# Nanobody substitutions against a DUF2283 domain-containing protein

The target was a DUF2283 domain-containing protein from unclassified Planctomycetota, or possibly one domain of it.

Target sequence: MDKTLKEIYELVSHFIKLPETKMWIDYDKEADVLYINFKRPQKATDSEMLDNGVLLRYKNDELVGITILEASKR

Starting nanobody, numbered sequentially along the chain: QVQLQESGGGLVQAGGSLRLSCAASAALSDIDLVGWYRQAPGKERAAAAAADWRGTTYAADSVKGRFTISRDNAKNTVYLQMNSLKPEDTAVYYCAAQMDDSPYFDYWGQGTQVTVSS

The predicted pose of the binder on its target:
């Protein structure tokens, strides 16, 4: 089985449990940042960085994106 | 368009300190996350420290306790205070910004060289 397809298969059960039905996932390999976004265009009105380098981005009280620093170390 | 300009790099002896500056052309209140990255010759770019708009900070394990990020809203400037410098901290240091209207680090400075001699 192709390695890419195998990795995707392992994620399916987790993706369908999310309340969002659209998501954009972008990995910046040079900076090692993973972006998970649930809304575009995006205008965050608030954000909260966790002490582990994960930024939660909100529009009003709705989570619209997640920025994960040092993604390969997770 | 946001422009980021780093300054404050230079040559410093091991054990010394240096403060880097990142001047932004946009108000810091519009920046959700500012990050400092570094790239040593022949190595991949690596995160050093980051701060959100509230001033909550994150530091990579390799610099934790030695590097401190701060901001001055009046000057639209973010700082990286680097203490207890080691030769392995030698790198080009870049600042990067994730604006509140973008899901990505869209803006990167051109970098400033830090050289730590033994």
């Amino acid at each position: 089985m192709d390695k890419t397809l195998k990795e995707i298969y392992e994620l399916v059960s987790h993706f369908i449990k999310l309340p969002e039905t659209k998501m954009w996932i972008d990995y910046d390999k040079e900076a090692d940042v993973l972006y998970i976004n649930f809304k575009r265009p995006q205008k965050a009105t608030d954000s909260e960085m966790l002490d582990n380098g994960v930024l939660l981005r909100y529009k009003n009280d709705e989570l619209v994106g997640i920025t994960i620093l040092e993604a390969s170390k997770r | 368009q946001v422009q980021l300009q780093e300054s404050g790099g230079g040559l410093v002896q091991a054990g010394g300190s240096l403060r880097l500056s990142c001047a932004a052309s946009a108000a810091l209140s519009d920046i959700d996350l500012v990050g400092w990255y570094r790239q040593a010759p022949g190595k991949e770019r690596a995160a050093a420290a980051a701060a959100d708009w509230r001033g909550t900070t994150y530091a990579a394990d390799s610099v934790k306790g030695r590097f401190t990020i701060s901001r001055d809203n009046a000057k639209n400037t973010v700082y990286l205070q680097m203490n207890s410098l080691k030769p392995e901290d030698t790198a080009v240091y870049y600042c990067a910004a994730q604006m509140d209207d973008s899901p990505y680090f869209d803006y990167w400075g051109q970098g400033t060289q830090v050289t730590v001699s033994s």

All structures and changes in binding described here were computational predictions rather than laboratory measurements.

## 1. Leu33 in CDR1

Changing the binder's leucine 33 to isoleucine was predicted to be harmful. Leu33 lay against the target's hydrophobic Met49, Leu55 and Leu69, whereas Ile33 reached only Met49 and Leu55. Isoleucine branches closer to the backbone, which may have suited this patch less well. The binder's Phe105 gained contact with target Tyr35, but the starting design remained the parent sequence.

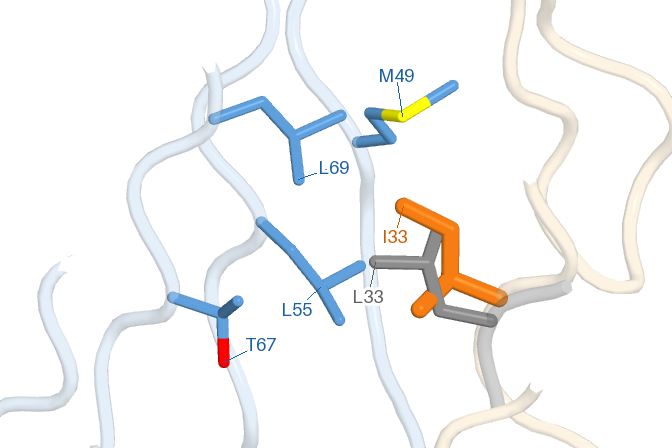
Leucine 33 to isoleucine beside target Met49, Leu55, Thr67 and Leu69, with the old side chain gray, the new one orange and target residues blue. Here and below, any dashes link polar atoms that lie close in one sampled model; the text goes by what most predictions agree on, which may be fewer bonds.

## 2. Pro103 in CDR3

Proline 103 to valine left computed binding about the same. Both residues rested against target Asn37, so proline's rigid ring seemed dispensable. Elsewhere, the binder's Gln98 gained packing with target Thr67, and its Asp100 lost packing with target Lys43. Proline was retained.

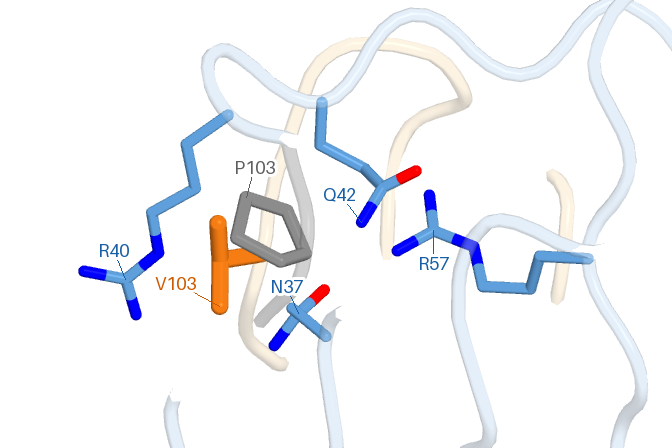
Proline 103 to valine, with target Asn37, Arg40, Gln42 and Arg57.

## 3. Trp53 in CDR2

With tryptophan 53 changed to serine, computed binding went up. Tryptophan had formed a hydrogen bond with target Ser47, which the small serine only grazed. The binder's Asp100 also stopped packing against target Lys43. These losses did not explain the gain, though they suggested that the tryptophan's bond was unnecessary. This mutant became the parent sequence.

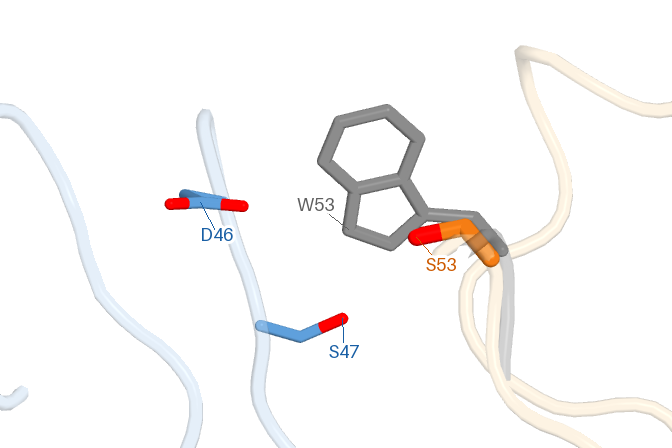
Tryptophan 53 to serine, with target Asp46 and Ser47.

## 4. Asp101 in CDR3

Aspartate 101 to serine was predicted to be harmless. The aspartate only brushed the target's Gln42, Lys43 and Arg57, and serine brushed Gln42 and Arg57. Despite the basic residues nearby, the negative charge apparently contributed little. The substitution was not carried forward.

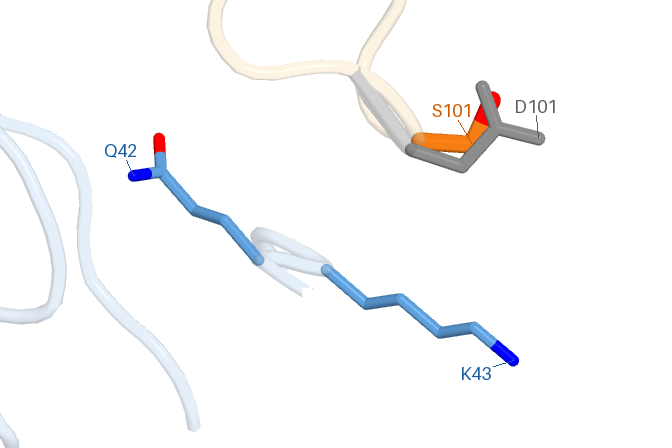
Aspartate 101 to serine, with target Gln42 and Lys43.

## 5. Leu33 in CDR1

Leucine 33 to phenylalanine produced a large predicted loss. The ring met the same target residues as leucine: Met49, Leu55 and Leu69. The binder's Phe105 gained packing with target Tyr35, while its Tyr58 lost packing with target Glu70. Since isoleucine had also fared poorly, the site probably required a particular shape as well as hydrophobicity. Leucine stayed.

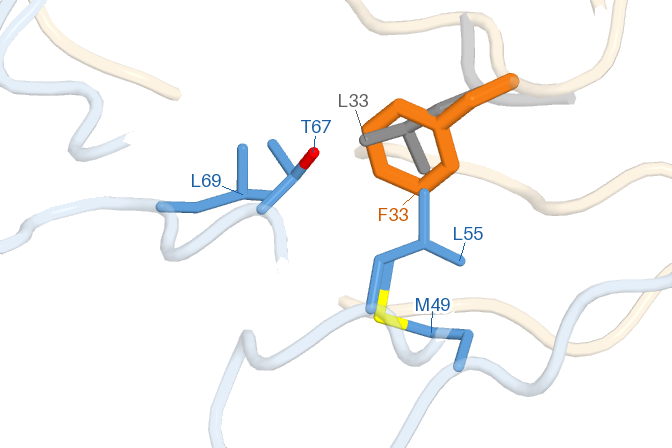
Leucine 33 to phenylalanine, with target Met49, Leu55, Thr67 and Leu69.

## 6. Leu33 in CDR1

Leucine 33 to isoleucine, now in the parent sequence carrying Ser53, was far inferior by the score. Isoleucine again kept target Met49 and Leu55 but missed Leu69. New contacts from the binder's Asp32 to target Ser47 and from its Phe105 to target Tyr35 did not compensate. The contacts left unclear why the penalty was larger this time, and the mutant was discarded.

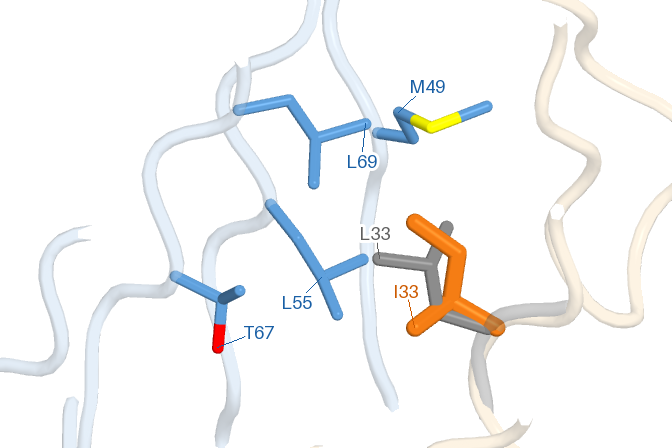
Leucine 33 to isoleucine, with target Met49, Leu55, Thr67 and Leu69.

## 7. Ser53 in CDR2

Changing serine 53 to phenylalanine made little difference to predicted binding. The ring packed against target Asp46 and Ser47, where serine had hardly made contact, but a nonpolar group may gain little from such polar partners. Its tolerance also argued against bulk alone as the explanation for tryptophan's poorer showing. Serine was kept.

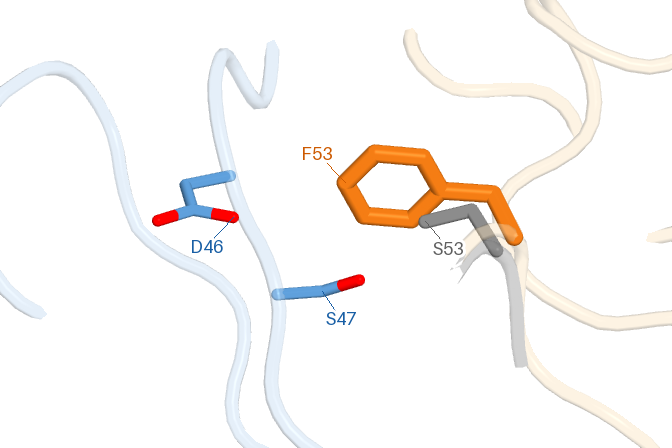
Serine 53 to phenylalanine, with target Asp46 and Ser47.

## 8. Met99 in CDR3

The methionine 99 to alanine mutant was level with the parent sequence by the score. This position formed a hydrogen bond to target Arg57 through its backbone, which alanine could supply equally well. The binder's Asp32 also came to rest against target Ser47. Methionine's long side chain appeared unimportant, but it stayed.

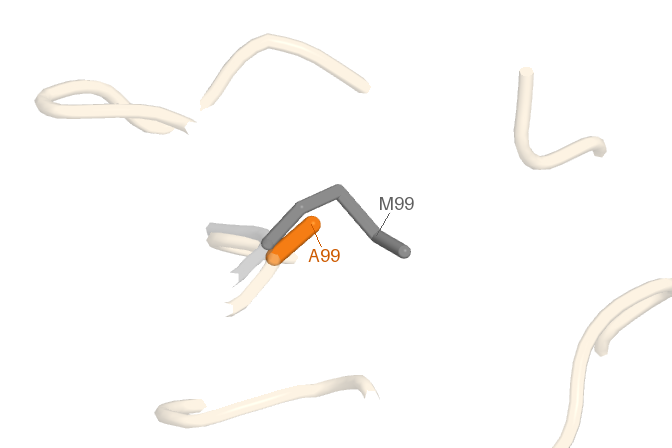
Methionine 99 to alanine, with no target residue near enough to be drawn.

## 9. Tyr104 in CDR3

Computed binding went down sharply when tyrosine 104 was changed to leucine. Tyrosine had formed a hydrogen bond with target Asp26 and packed against Asp26 and Tyr35. Leucine, with neither ring nor hydroxyl, met target Asp28 instead, and the nanobody shifted on the target.

The binder's Leu33 lost target Met49 and Leu69, and its framework Arg45 lost packing with target Glu30. New contacts from the binder's Tyr37, Asp52 and Arg54 did not offset this. Tyr104 probably anchored the pose, although the roles of ring and hydroxyl could not be separated. It was retained.

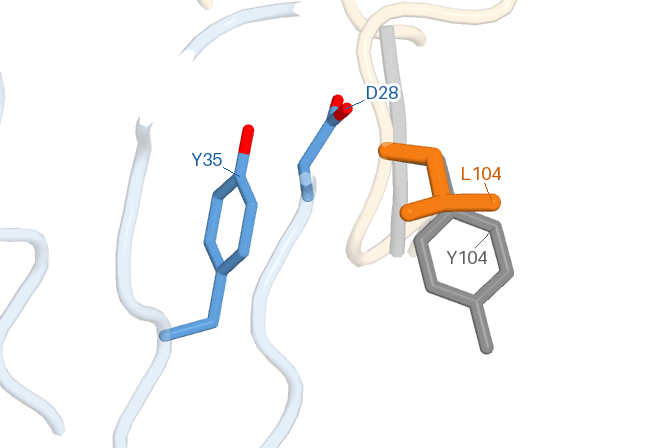
Tyrosine 104 to leucine, with the old binder superimposed on the new pose and target Asp28 and Tyr35 drawn.

## 10. Asp52 in CDR2

Aspartate 52 to phenylalanine was predicted to be neutral. Aspartate had packed against target Met49 and formed a hydrogen bond to its backbone, while phenylalanine found no stable partner.

The binder's Asp32, Tyr37 and Arg45 gained hydrogen bonds to target Ser47 and the backbones of Ala31 and Lys29, respectively. Meanwhile, its Leu33 lost target Leu69, its Ala47 lost target Glu70, and its Arg54 lost a salt bridge to target Asp46. These changes may have balanced out. The parent sequence was unchanged.

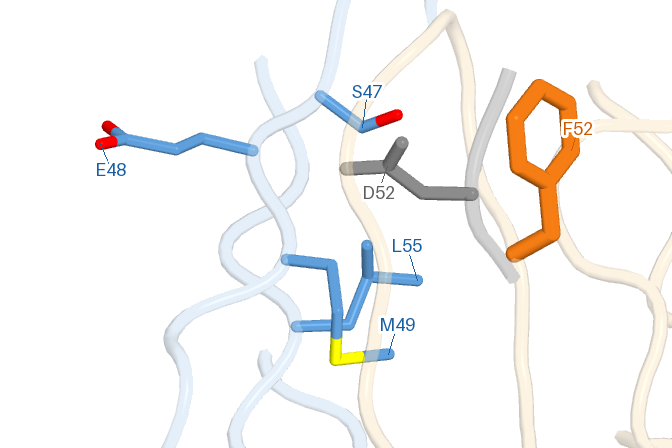
Aspartate 52 to phenylalanine, with target Ser47, Glu48, Met49 and Leu55.

## 11. Phe105 in CDR3

Phenylalanine 105 to leucine gave neither a predicted gain nor a loss. Leucine gave up the ring's packing with target Val33 and Leu69 but preserved the backbone hydrogen bond to target Tyr35. The binder's Asp32, Asp100 and Pro103 added contacts with target Ser47, Lys43 and Asn37, respectively, which may have compensated. Phenylalanine remained.

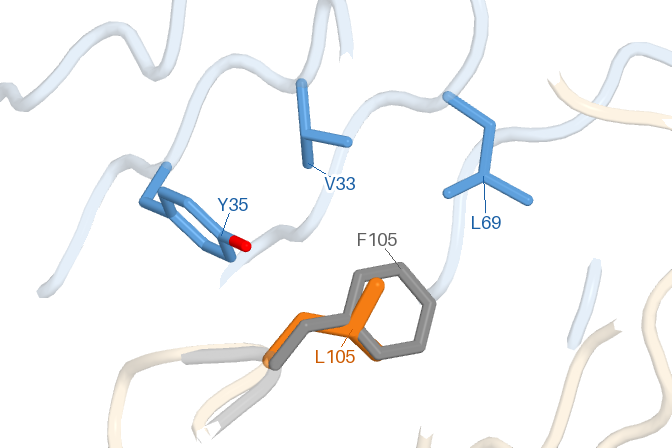
Phenylalanine 105 to leucine, with target Val33, Tyr35 and Leu69.

## 12. Asp52 in CDR2

The aspartate 52 to glutamate mutant was predicted to bind more weakly. The longer side chain traded the hydrogen bond to target Met49's backbone for one to Ser47, and packed against Met49 and Leu55. The binder's Arg54 lost its bond to the target's Ser47 backbone, while its Tyr104 gained one to target Arg40. Pressing a charge against hydrophobic residues may have cost more than making no contact, as phenylalanine had done. The substitution was dropped.

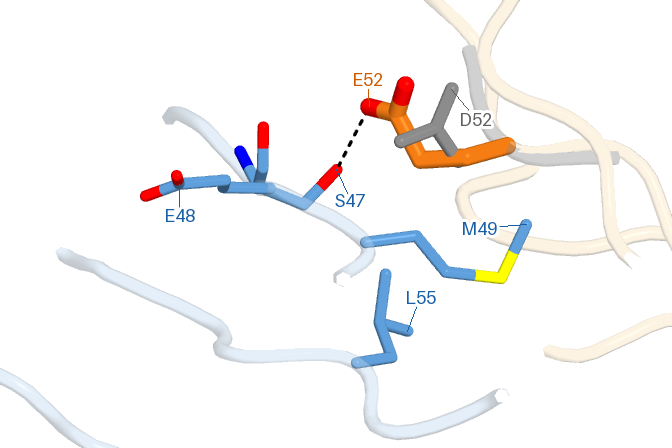
Aspartate 52 to glutamate, with target Ser47, Glu48, Met49 and Leu55.

## 13. Asp52 in CDR2

Aspartate 52 to asparagine was predicted to be helpful. Asparagine still packed against target Met49, but its hydrogen bonding moved from that residue's backbone to the backbone and side chain of Ser47. A neutral amide can both donate and accept hydrogen bonds, and probably suited the edge of the hydrophobic patch better than either acid or the nonpolar ring.

The binder's Arg54 lost its bond to the target's Ser47 backbone, while its Asp32 gained a bond to Ser47. Its Tyr58 also reached target Asp51 and Arg74. This mutant, carrying Asn52 and Ser53, became the parent sequence.

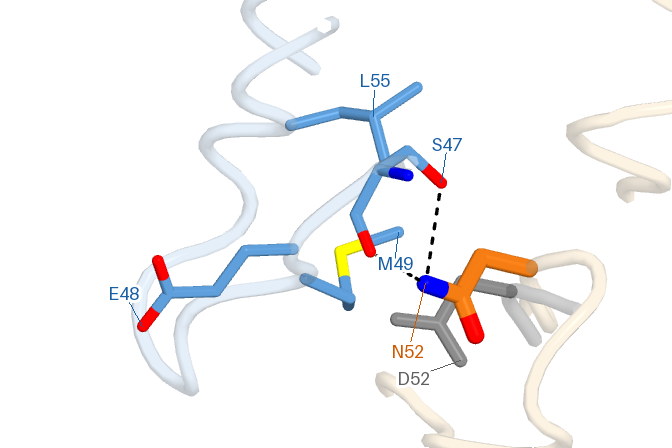
Aspartate 52 to asparagine, with target Ser47, Glu48, Met49 and Leu55.

## 14. Asp100 in CDR3

Computed binding held steady with aspartate 100 changed to glutamate. Both residues used their backbone to form hydrogen bonds with target Arg57 and the backbone of target Ala44. The starting design's salt bridge to target Lys43 was absent by this stage, and the longer acid did not restore it. Glutamate was not adopted.

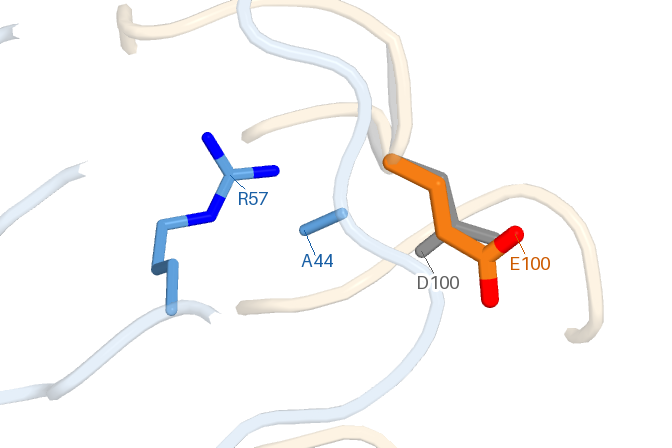
Aspartate 100 to glutamate, with target Ala44 and Arg57.

## 15. Arg54 in CDR2

Arginine 54 to alanine was predicted to be harmless. It removed the salt bridge to target Asp46 and left no lasting contact at this position. The binder's Tyr58 also lost its hydrogen bond to target Arg74. Salt bridges often yield little net benefit when water competes for the charges, which may have applied here. Arginine stayed.

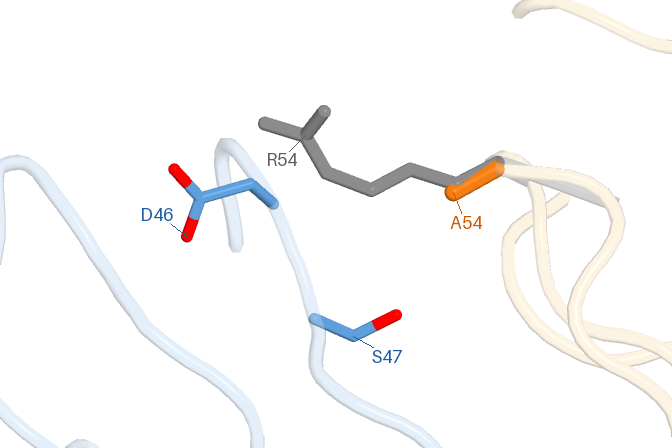
Arginine 54 to alanine, with target Asp46 and Ser47.

## 16. Tyr58 in CDR2

Tyrosine 58 to leucine had no clear effect on predicted binding. Tyrosine had spread across the target's Met49, Asp51, Asn52, Gly53, Leu69 and Glu70, with hydrogen bonds to Glu70 and Arg74. Leucine touched only Met49 and Asp51. The contacts did not explain why so much could be lost so cheaply. The parent sequence kept tyrosine.

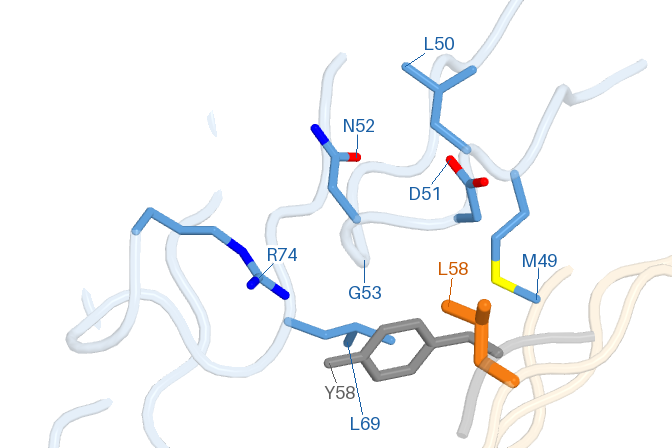
Tyrosine 58 to leucine, with target Met49, Leu50, Asp51, Asn52, Gly53, Leu69 and Arg74.

## 17. Asp100 in CDR3

The aspartate 100 to phenylalanine mutant was predicted to bind more tightly. It preserved the backbone hydrogen bonds to target Ala44 and Arg57 and added packing along Ala44, Thr45 and Asp46. The ring probably helped by covering surface that neither acid had used, and removing a negative charge near target Asp46 may also have contributed. Although the binder's Tyr58 lost its bond to target Arg74, this mutant became the parent sequence.

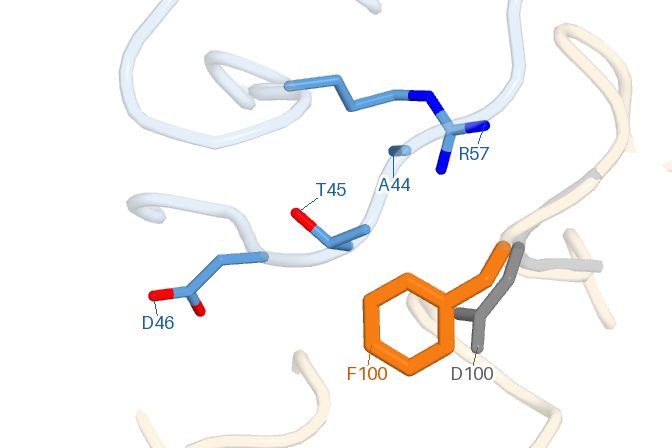
Aspartate 100 to phenylalanine, with target Ala44, Thr45, Asp46 and Arg57.

## 18. Thr56 in CDR2

Threonine 56 to tyrosine left computed binding essentially unchanged. Both side chains leaned on target Met49, and the larger one found no additional partner. There seemed to be room for a ring but no reward for it, and threonine was retained.

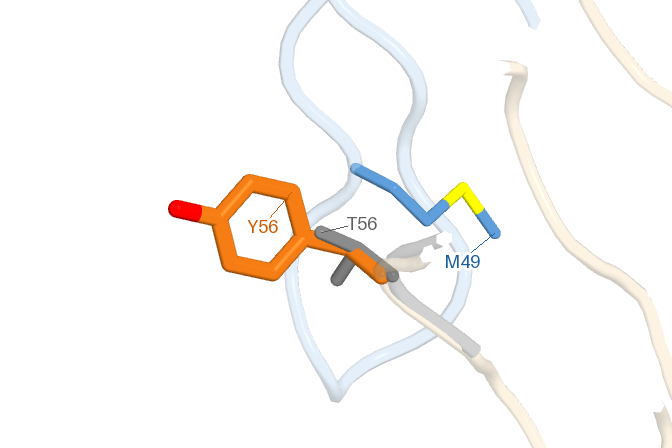
Threonine 56 to tyrosine, with target Met49.

## 19. Tyr58 in CDR2

Tyrosine 58 to leucine, in the parent sequence carrying Phe100, was again predicted to be neutral. Leucine kept target Met49 and picked up Asp51, but lost the target's Asn52, Gly53, Leu69 and Glu70, including the hydrogen bond to Glu70. The repeated result suggested that tyrosine's wider reach added little. The substitution was not kept.

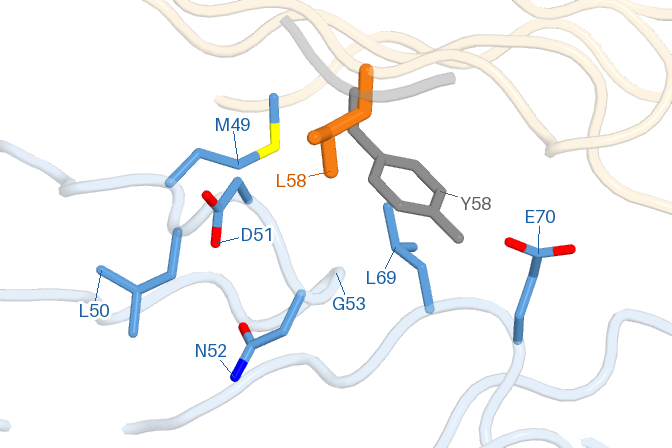
Tyrosine 58 to leucine, with target Met49, Leu50, Asp51, Asn52, Gly53, Leu69 and Glu70.

## The final design and the target's preferences

The best design was mutant 17, which combined tryptophan 53 to serine, aspartate 52 to asparagine and aspartate 100 to phenylalanine. It was far superior to the starting nanobody by the score, and its interface was predicted with confidence.

Final sequence: QVQLQESGGGLVQAGGSLRLSCAASAALSDIDLVGWYRQAPGKERAAAAAANSRGTTYAADSVKGRFTISRDNAKNTVYLQMNSLKPEDTAVYYCAAQMFDSPYFDYWGQGTQVTVSS

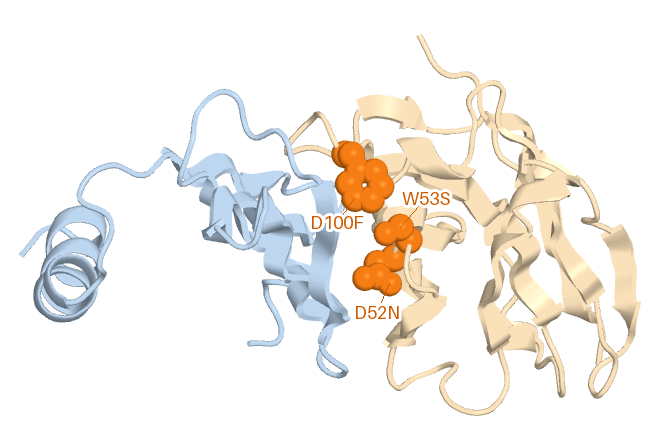
The final complex, with the target pale blue, the binder pale orange and the side chains that differ from the start as orange spheres.

The predictions favored keeping the binder's Leu33 against the target's Met49, Leu55 and Leu69, and its Tyr104 against target Asp26 and Tyr35. They also favored a neutral amide at binder position 52 for hydrogen bonding to target Ser47, and an aromatic ring at position 100 along target Ala44 to Asp46. At position 53, serine was preferred to tryptophan, with phenylalanine about as good as serine.

Backbone hydrogen bonds from the binder's Met99, Phe100 and Ser102 to target Arg57, and from its Phe105 to target Tyr35, also held CDR3 in the model. Binder positions 54, 56, 58, 99, 101, 103 and 105 each tolerated the replacement tried, so a salt bridge or broad contact was not necessarily important. The binder's Asp32 and Gln98 and its framework residues touched the target but went untested.

The choices to avoid, according to the predictions, were isoleucine or phenylalanine at binder position 33, leucine at 104, glutamate at 52 and tryptophan at 53.